# Mutating a minibinder against the thioredoxin domain of DsbD

A tryptophan sits in a loop just before the Cys-x-x-Cys motif in the thioredoxin domain of Haemophilus influenzae DsbD, a thiol:disulfide interchange protein. That tryptophan, the helix after it and neighboring loops formed the site for a 67-residue minibinder.

Target sequence: TTTQSAVENMPVSQVKFKQIKNTEELDRTLAENPHSIAMLDLYADWCVACKEFEKLTFSDPQVQQQFQNILLLQVNMTKNSPENKALMERFNVMGLPTILFFDQQNNEIQGSRVTGFMDADAFSNWLKALH

Starting binder: QQNLSGLDEMFYYFYQKYSRELAELGLDMEDVKEIMDWFFHTQEGTPEEFEKFFRKWLKDLRRYKRR

Folding the sequences together gives this model.
């Protein structure tokens, strides 16, 4: 393989998020997580900060490197469905964006919830601190 | 919560009131319906609270698009 420096400078493919439709699928997917951490991104098509996360933060190579070791999940909250309402109620989600993090026991990591935009440097450091 | 008839009247009111801004931002009726429906079914707010949220949303979107 290439040296550490060469690996860090290589373009990183954008990691794909698994789309979650309901609480049962979430629970099943978390139970099968091969990583130590899972991330659940609740977004909506109209959510400006969510668009900023995608454009400026998630796409950044530093963040993409961290994403290689995280189970990445998304819920599209654009439609007001019973399934979406149940997810918001289960986690007491008050608005968007909201990003939740889960440990190896599938419990939400206390103090880890992100509810506002973070640039790539801040978010990369946030991800590193979850350990 | 608002009944469906009241929500439709509010939708028409806000869509007309902000029509110029919506057109400038390339937003259509469905965009407004989606965010209004989300707000009133998830936030349990008043029309006044929605309007504050909506104005902030338009401002943020304008900033996002200007870049």
């Amino acid at each position: 393989t290439t040296t550490q420096s060469a690996v860090e400078n290589m373009p990183v493919s954008q990691v794909k998020f698994k789309q979650i439709k309901n609480t049962e699928e979430l629970d099943r997917t978390l139970a099968e997580n091969p990583h130590s951490i899972a991330m659940l991104d609740l977004y909506a098509d109209w959510c400006v900060a969510c668009k900023e996360f995608e454009k400026l933060t998630f796409s950044d190579p530093q963040v993409q490197q961290q994403f290689q070791n995280i189970l990445l999940l998304q819920v599209n909250m654009t439609k007001n469905s019973p399934e979406n309402k149940a997810l918001m109620e289960r986690f007491n989600v008050m608005g968007l964006p909201t990003i939740l993090f889960f440990d190896q026991q599938n419990n939400e990591i206390q103090g880890s919830r992100v509810t506002g935009f973070m640039d790539a440097d801040a978010f990369s450091n946030w991800l590193k601190a979850l350990h | 919560q608002q009944n469906l008839s009241g929500l439709d009247e509010m939708f028409y009111y806000f869509y007309q009131k902000y029509s110029r801004e919506l057109a400038e931002l390339g937003l259509d009726m469905e965009d407004v319906k989606e965010i209004m429906d989300w707000f009133f079914h998830t936030q349990e707010g008043t029309p006044e609270e929605f309007e504050k949220f909506f104005r902030k949303w338009l401002k943020d979107l304008r900033r996002y698009k200007r870049r």

Every structure and binding effect here came from a prediction model, so treat them as plausible estimates that nobody measured.

Initially, the binder's Ile35, Trp38, Phe53 and Trp57 gathered around target Trp46, while its third helix lay against target Val48, Lys51, Glu52 and Lys55. Each mutant was built on, and compared with, the best design so far.

## Y64F

Y64F left predicted binding essentially unchanged, so the starting design stayed. In the binder's third helix, Phe64 covered target Val48, Lys51, Glu52 and Lys55 just as tyrosine had, suggesting that the hydroxyl added little. Binder Arg67 also lost its like-charge approach to Lys55, without apparent benefit.

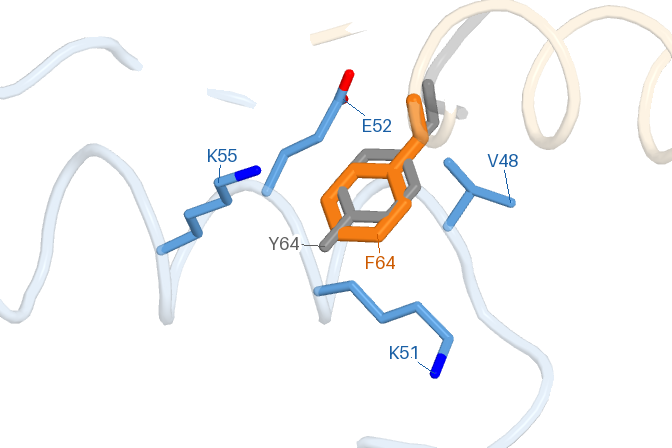
Y64F, with the old side chain gray, the new one orange, and target Val48, Lys51, Glu52 and Lys55 blue. Each close-up shows one of several predicted models, with close polar atoms joined by dashes; a bond that most other predictions lack is treated as absent in the text.

## Y64M

With Y64M, predicted binding was reduced, and the model could no longer place the binder confidently. Methionine is hydrophobic but flexible, and probably covered target Val48 and the long side chains nearby less well than a flat ring.

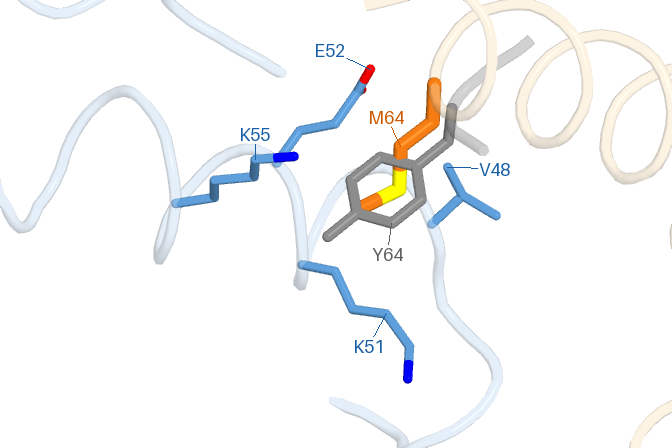
Y64M beside target Val48, Lys51, Glu52 and Lys55.

## I35Y

I35Y came out far behind in the prediction. Ile35, in the binder's second helix, had rested against target Trp46, whereas the mutant had no dependable pose. A larger ring with a polar tip may not have fitted these surroundings.

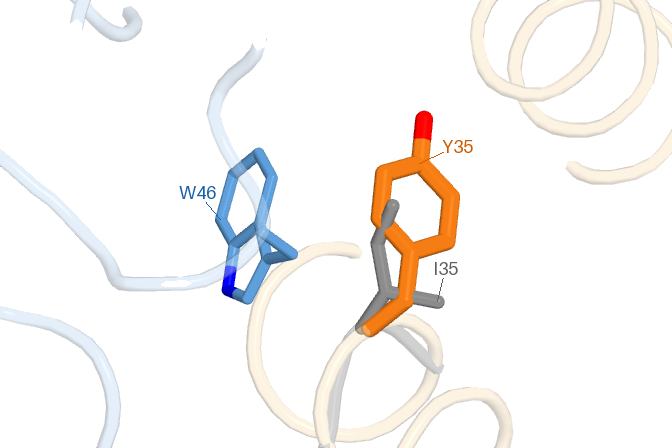
I35Y overlaid on the earlier pose, with target Trp46.

## I35F + D37Y + F53Y + Y64D

I35F + D37Y + F53Y + Y64D was a much poorer predicted binder, with no reliable placement. Binder Ile35 and Phe53 had touched target Trp46, and Asp37 had only grazed target Asn80. Replacing the binder's Tyr64 ring with a carboxylate near target Glu52 looked costly, but no single mutation could be blamed.

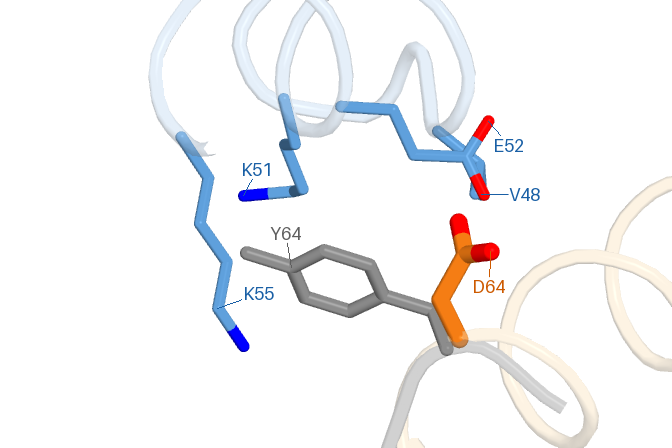
Y64D overlaid on the earlier pose, with target Val48, Lys51, Glu52 and Lys55.

## L61K

By the model, L61K was far less likely to bind. Leu61 in the binder's third helix had met target Val48, and the mutant's pose was uncertain. Putting a charge against that nonpolar side chain presumably carried a desolvation cost.

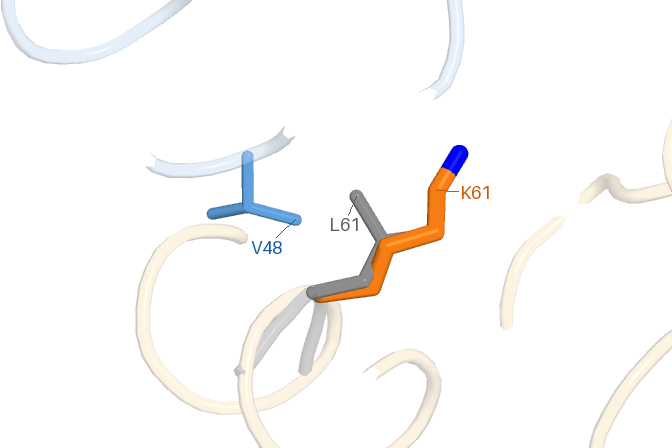
L61K overlaid on the earlier pose, with target Val48.

## D60N

D60N sharply reduced predicted binding and left the docking unresolved. Asparagine keeps the size of binder Asp60 but removes its charge. The original contact, with nonpolar target Val48, did not explain such a large effect.

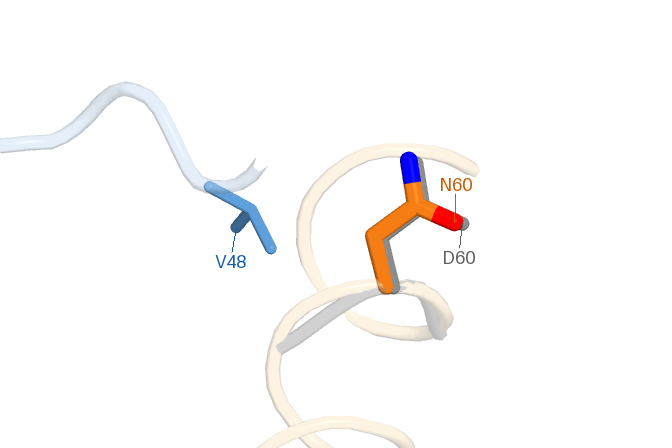
D60N overlaid on the earlier pose, with target Val48.

## D60E

D60E also came out behind in the prediction, though less severely, and again lacked a trustworthy pose. Glutamate keeps the charge but is longer, so both charge and reach may have mattered for this binder position beside target Val48.

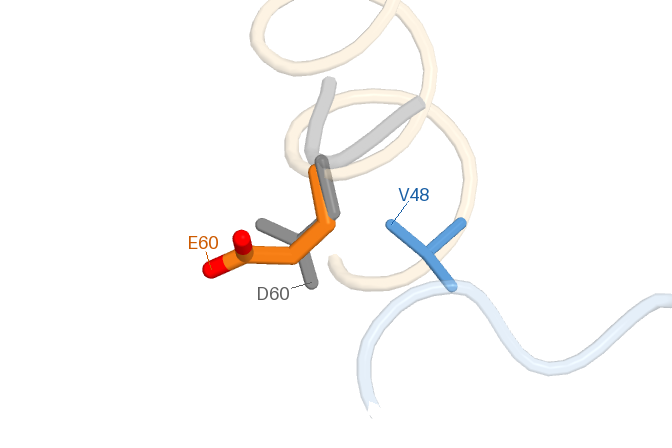
D60E next to target Val48.

## Q43F

Q43F was expected to reduce affinity. Gln43, in a binder loop, had hydrogen-bonded to the backbone of target Met94. A phenylalanine side chain cannot make that bond, which may be why the model found no convincing arrangement.

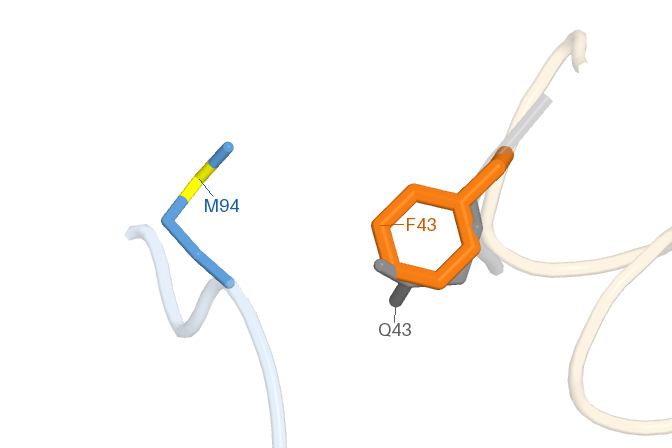
Q43F overlaid on the earlier pose, with target Met94.

## E34D

E34D improved predicted binding and became the best design so far. In the binder's second helix, Glu34 had leaned on target Thr78. The shorter Asp34 kept that contact and added packing and a salt bridge with target Lys79, which binder Glu30 now paired with too.

These gains apparently outweighed the losses: binder Trp38 left target Leu96, binder Phe53 left target Trp46, and binder Arg63 lost its salt bridge to target Glu52.

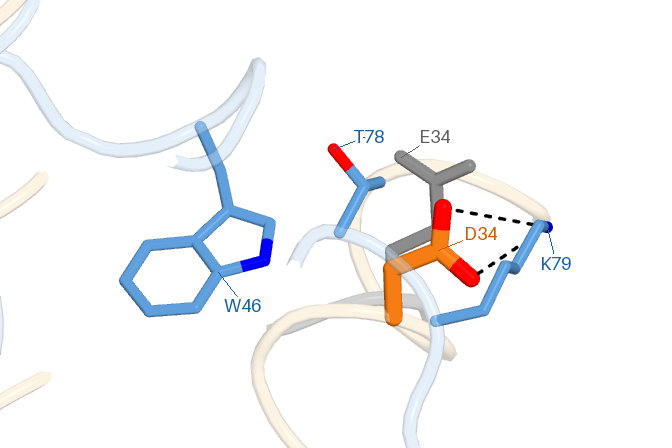
E34D with target Trp46, Thr78 and Lys79.

## D34N

D34N was a poorer predicted binder than the new design. Binder Asn34 still lay against target Thr78 and Lys79, but the salt bridge was gone. With shape nearly preserved, this pointed to the negative charge as the useful feature.

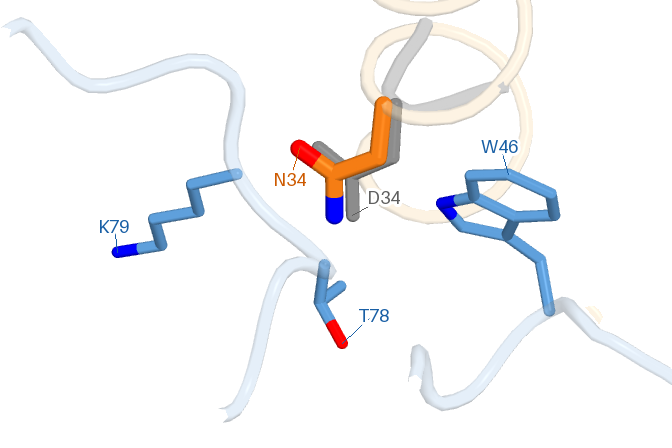
D34N with target Trp46, Thr78 and Lys79.

## I35F

I35F on its own greatly reduced predicted binding. The binder's Ile35 contact with target Trp46 gave way to an uncertain pose. As with tyrosine, a ring seemed hard to accommodate here with the neighboring residues unchanged.

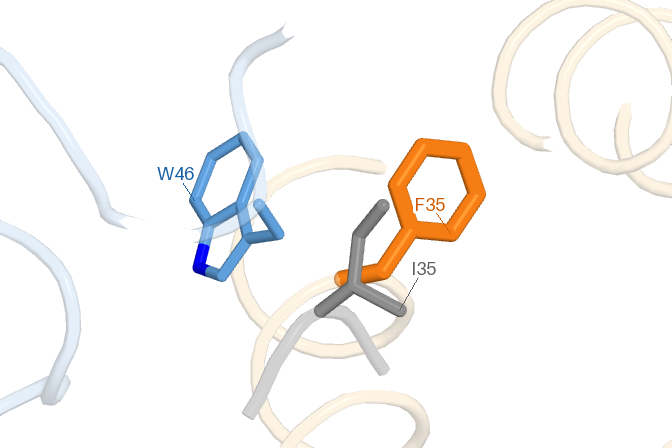
I35F beside target Trp46.

## D34F

D34F fell far behind in the prediction, and no pose was credible. It replaced the binder's small acid with a bulky hydrophobe, removing the charge partner for target Lys79 and possibly crowding that loop.

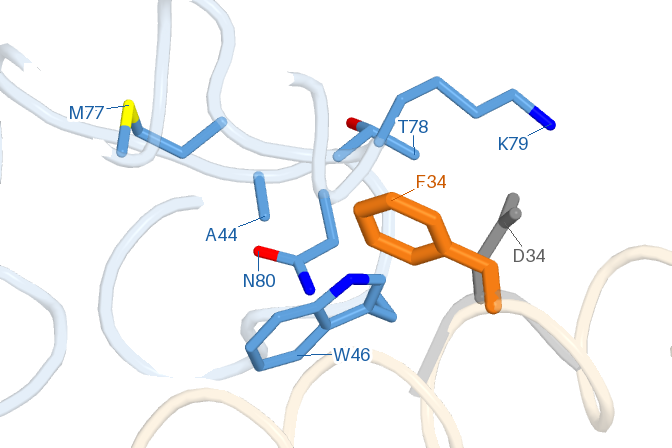
D34F overlaid on the earlier pose, with target Ala44, Trp46 and Met77 through Asn80.

## I35F + L61W + Y64F + R67Q

I35F + L61W + Y64F + R67Q was expected to enhance affinity, and all four mutations were carried forward. Binder Trp61 reached target Trp46 and Lys51 as well as Val48, which leucine had touched. Binder Phe35 and Phe64 kept their predecessors' contacts. At the binder's tail, Gln67 replaced the like-charge approach to target Lys55 with a hydrogen bond to it from the binder backbone.

Elsewhere, binder Trp38 gained contact with target Met88 and Leu96, and binder Arg63 paired with target Glu52 again. Broader packing and less repulsion were plausible causes, but no mutation could take the credit alone. Since I35F had done badly by itself, its effect evidently depended on the other changes.

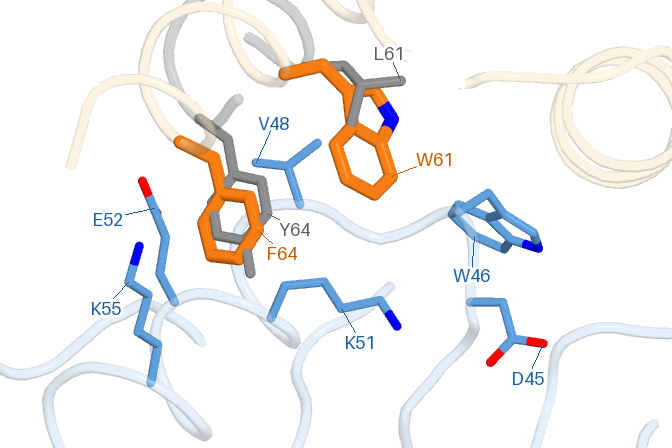
Y64F and L61W with target Asp45, Trp46, Val48, Lys51, Glu52 and Lys55.

## E30D + D34E + Q43H + R63A

E30D + D34E + Q43H + R63A was much less likely to bind, by the model, and could not be placed reliably. It altered both binder acids paired with target Lys79, changed the glutamine bonded to target Met94, and removed the arginine paired with target Glu52. The individual costs could not be separated.

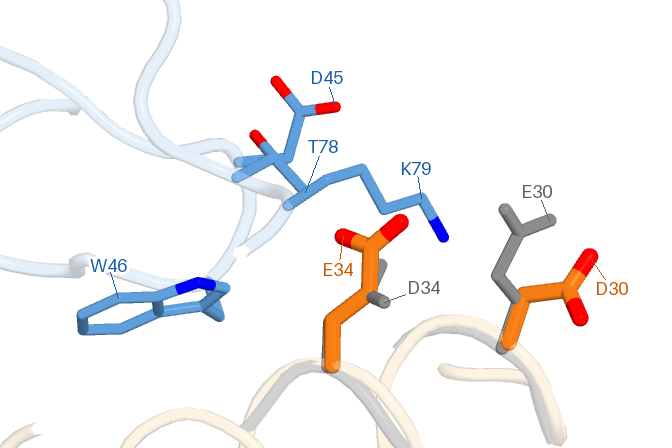
D34E and E30D overlaid on the earlier pose, with target Asp45, Trp46, Thr78 and Lys79.

## D34Y

Predicted binding dropped steeply with D34Y, leaving no clear pose. Like phenylalanine, tyrosine put a large ring where binder Asp34 had met target Thr78 and Lys79, and its hydroxyl was apparently no substitute for a charge.

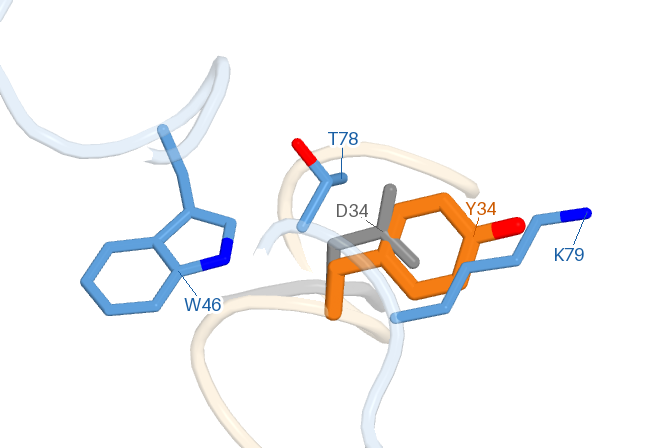
D34Y with target Trp46, Thr78 and Lys79.

## F35E

F35E was a far poorer predicted binder, with its position on the target in doubt. Binder Phe35 had offered target Trp46 a nonpolar surface, and a carboxylate would probably be costly to bury against that indole.

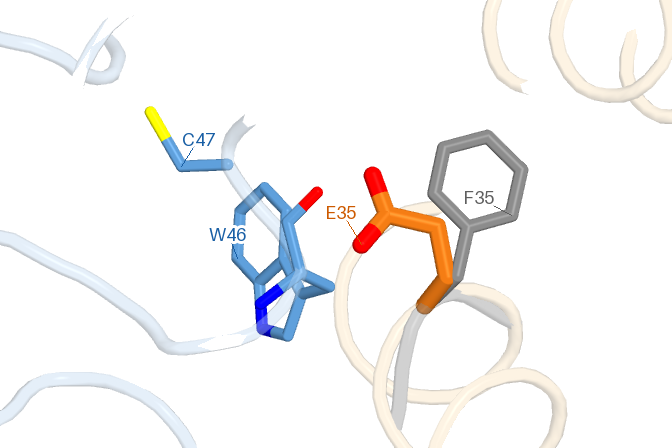
F35E overlaid on the earlier pose, with target Trp46 and Cys47.

## E30K

E30K was expected to lower affinity. Binder Glu30 had formed a salt bridge with target Lys79, whereas Lys30 brought a positive charge close to it. Exchanging attraction for repulsion likely explained the setback.

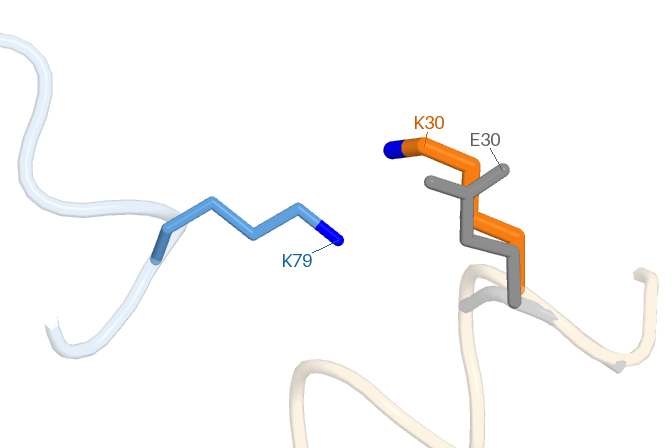
E30K near target Lys79, with the earlier binder overlaid on the new pose.

## D31L

D31L came out ahead in the prediction and became the best design so far. Asp31, in the binder's second helix, had only brushed target Trp46, but leucine settled against both Trp46 and Asp45. It probably helped by covering more of the tryptophan, and perhaps by removing an acid near Asp45.

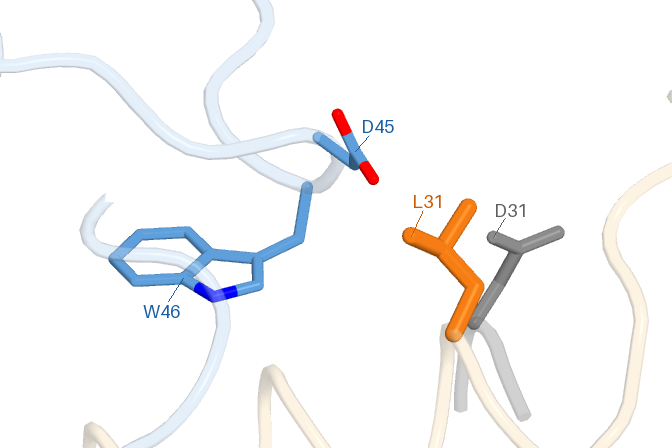
D31L with target Asp45 and Trp46.

## L31F + F35L + Q43N + F64Y

With L31F + F35L + Q43N + F64Y, predicted binding was reduced. Binder Phe31, Leu35 and Tyr64 kept the same target partners as before, but the shorter Asn43 lost the hydrogen bond to target Met94. That loss was a reasonable suspect, although subtler packing changes could have contributed.

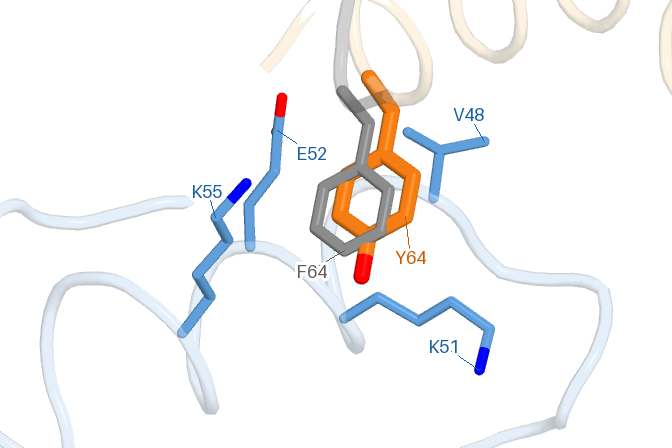
F64Y with target Val48, Lys51, Glu52 and Lys55.

## The best design overall

The best design carried D31L + E34D + I35F + L61W + Y64F + R67Q. It had a confidently modelled interface and was a far better predicted binder than the start.

Final binder: QQNLSGLDEMFYYFYQKYSRELAELGLDMELVKDFMDWFFHTQEGTPEEFEKFFRKWLKDWRRFKRQ

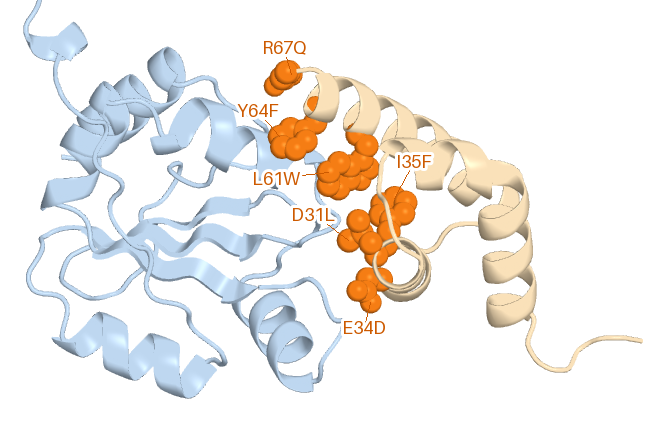
The final complex, with the target pale blue, the binder pale orange and the mutated side chains as orange spheres.

## What this target wants from a binder

The predictions favored nonpolar cover around target Trp46, supplied by binder Leu31, Phe35, Trp38, Trp57 and Trp61, with Trp57 also hydrogen-bonding to its backbone. Phe35 was tolerated only alongside other mutations. Against target Val48 and the following helix, they favored an aromatic ring at binder position 64 and aspartate at 60.

Around that core, the favored design offered binder Glu30 and Asp34 to target Lys79, binder Arg63 to target Glu52, and binder Gln43 to the backbone of target Met94. Neutral binder Gln67 sat beside target Lys55.

The predictions argued against charges at binder positions 35 and 61, rings or a neutral amide at 34, a positive charge at 30, and giving up the hydrogen bond from position 43.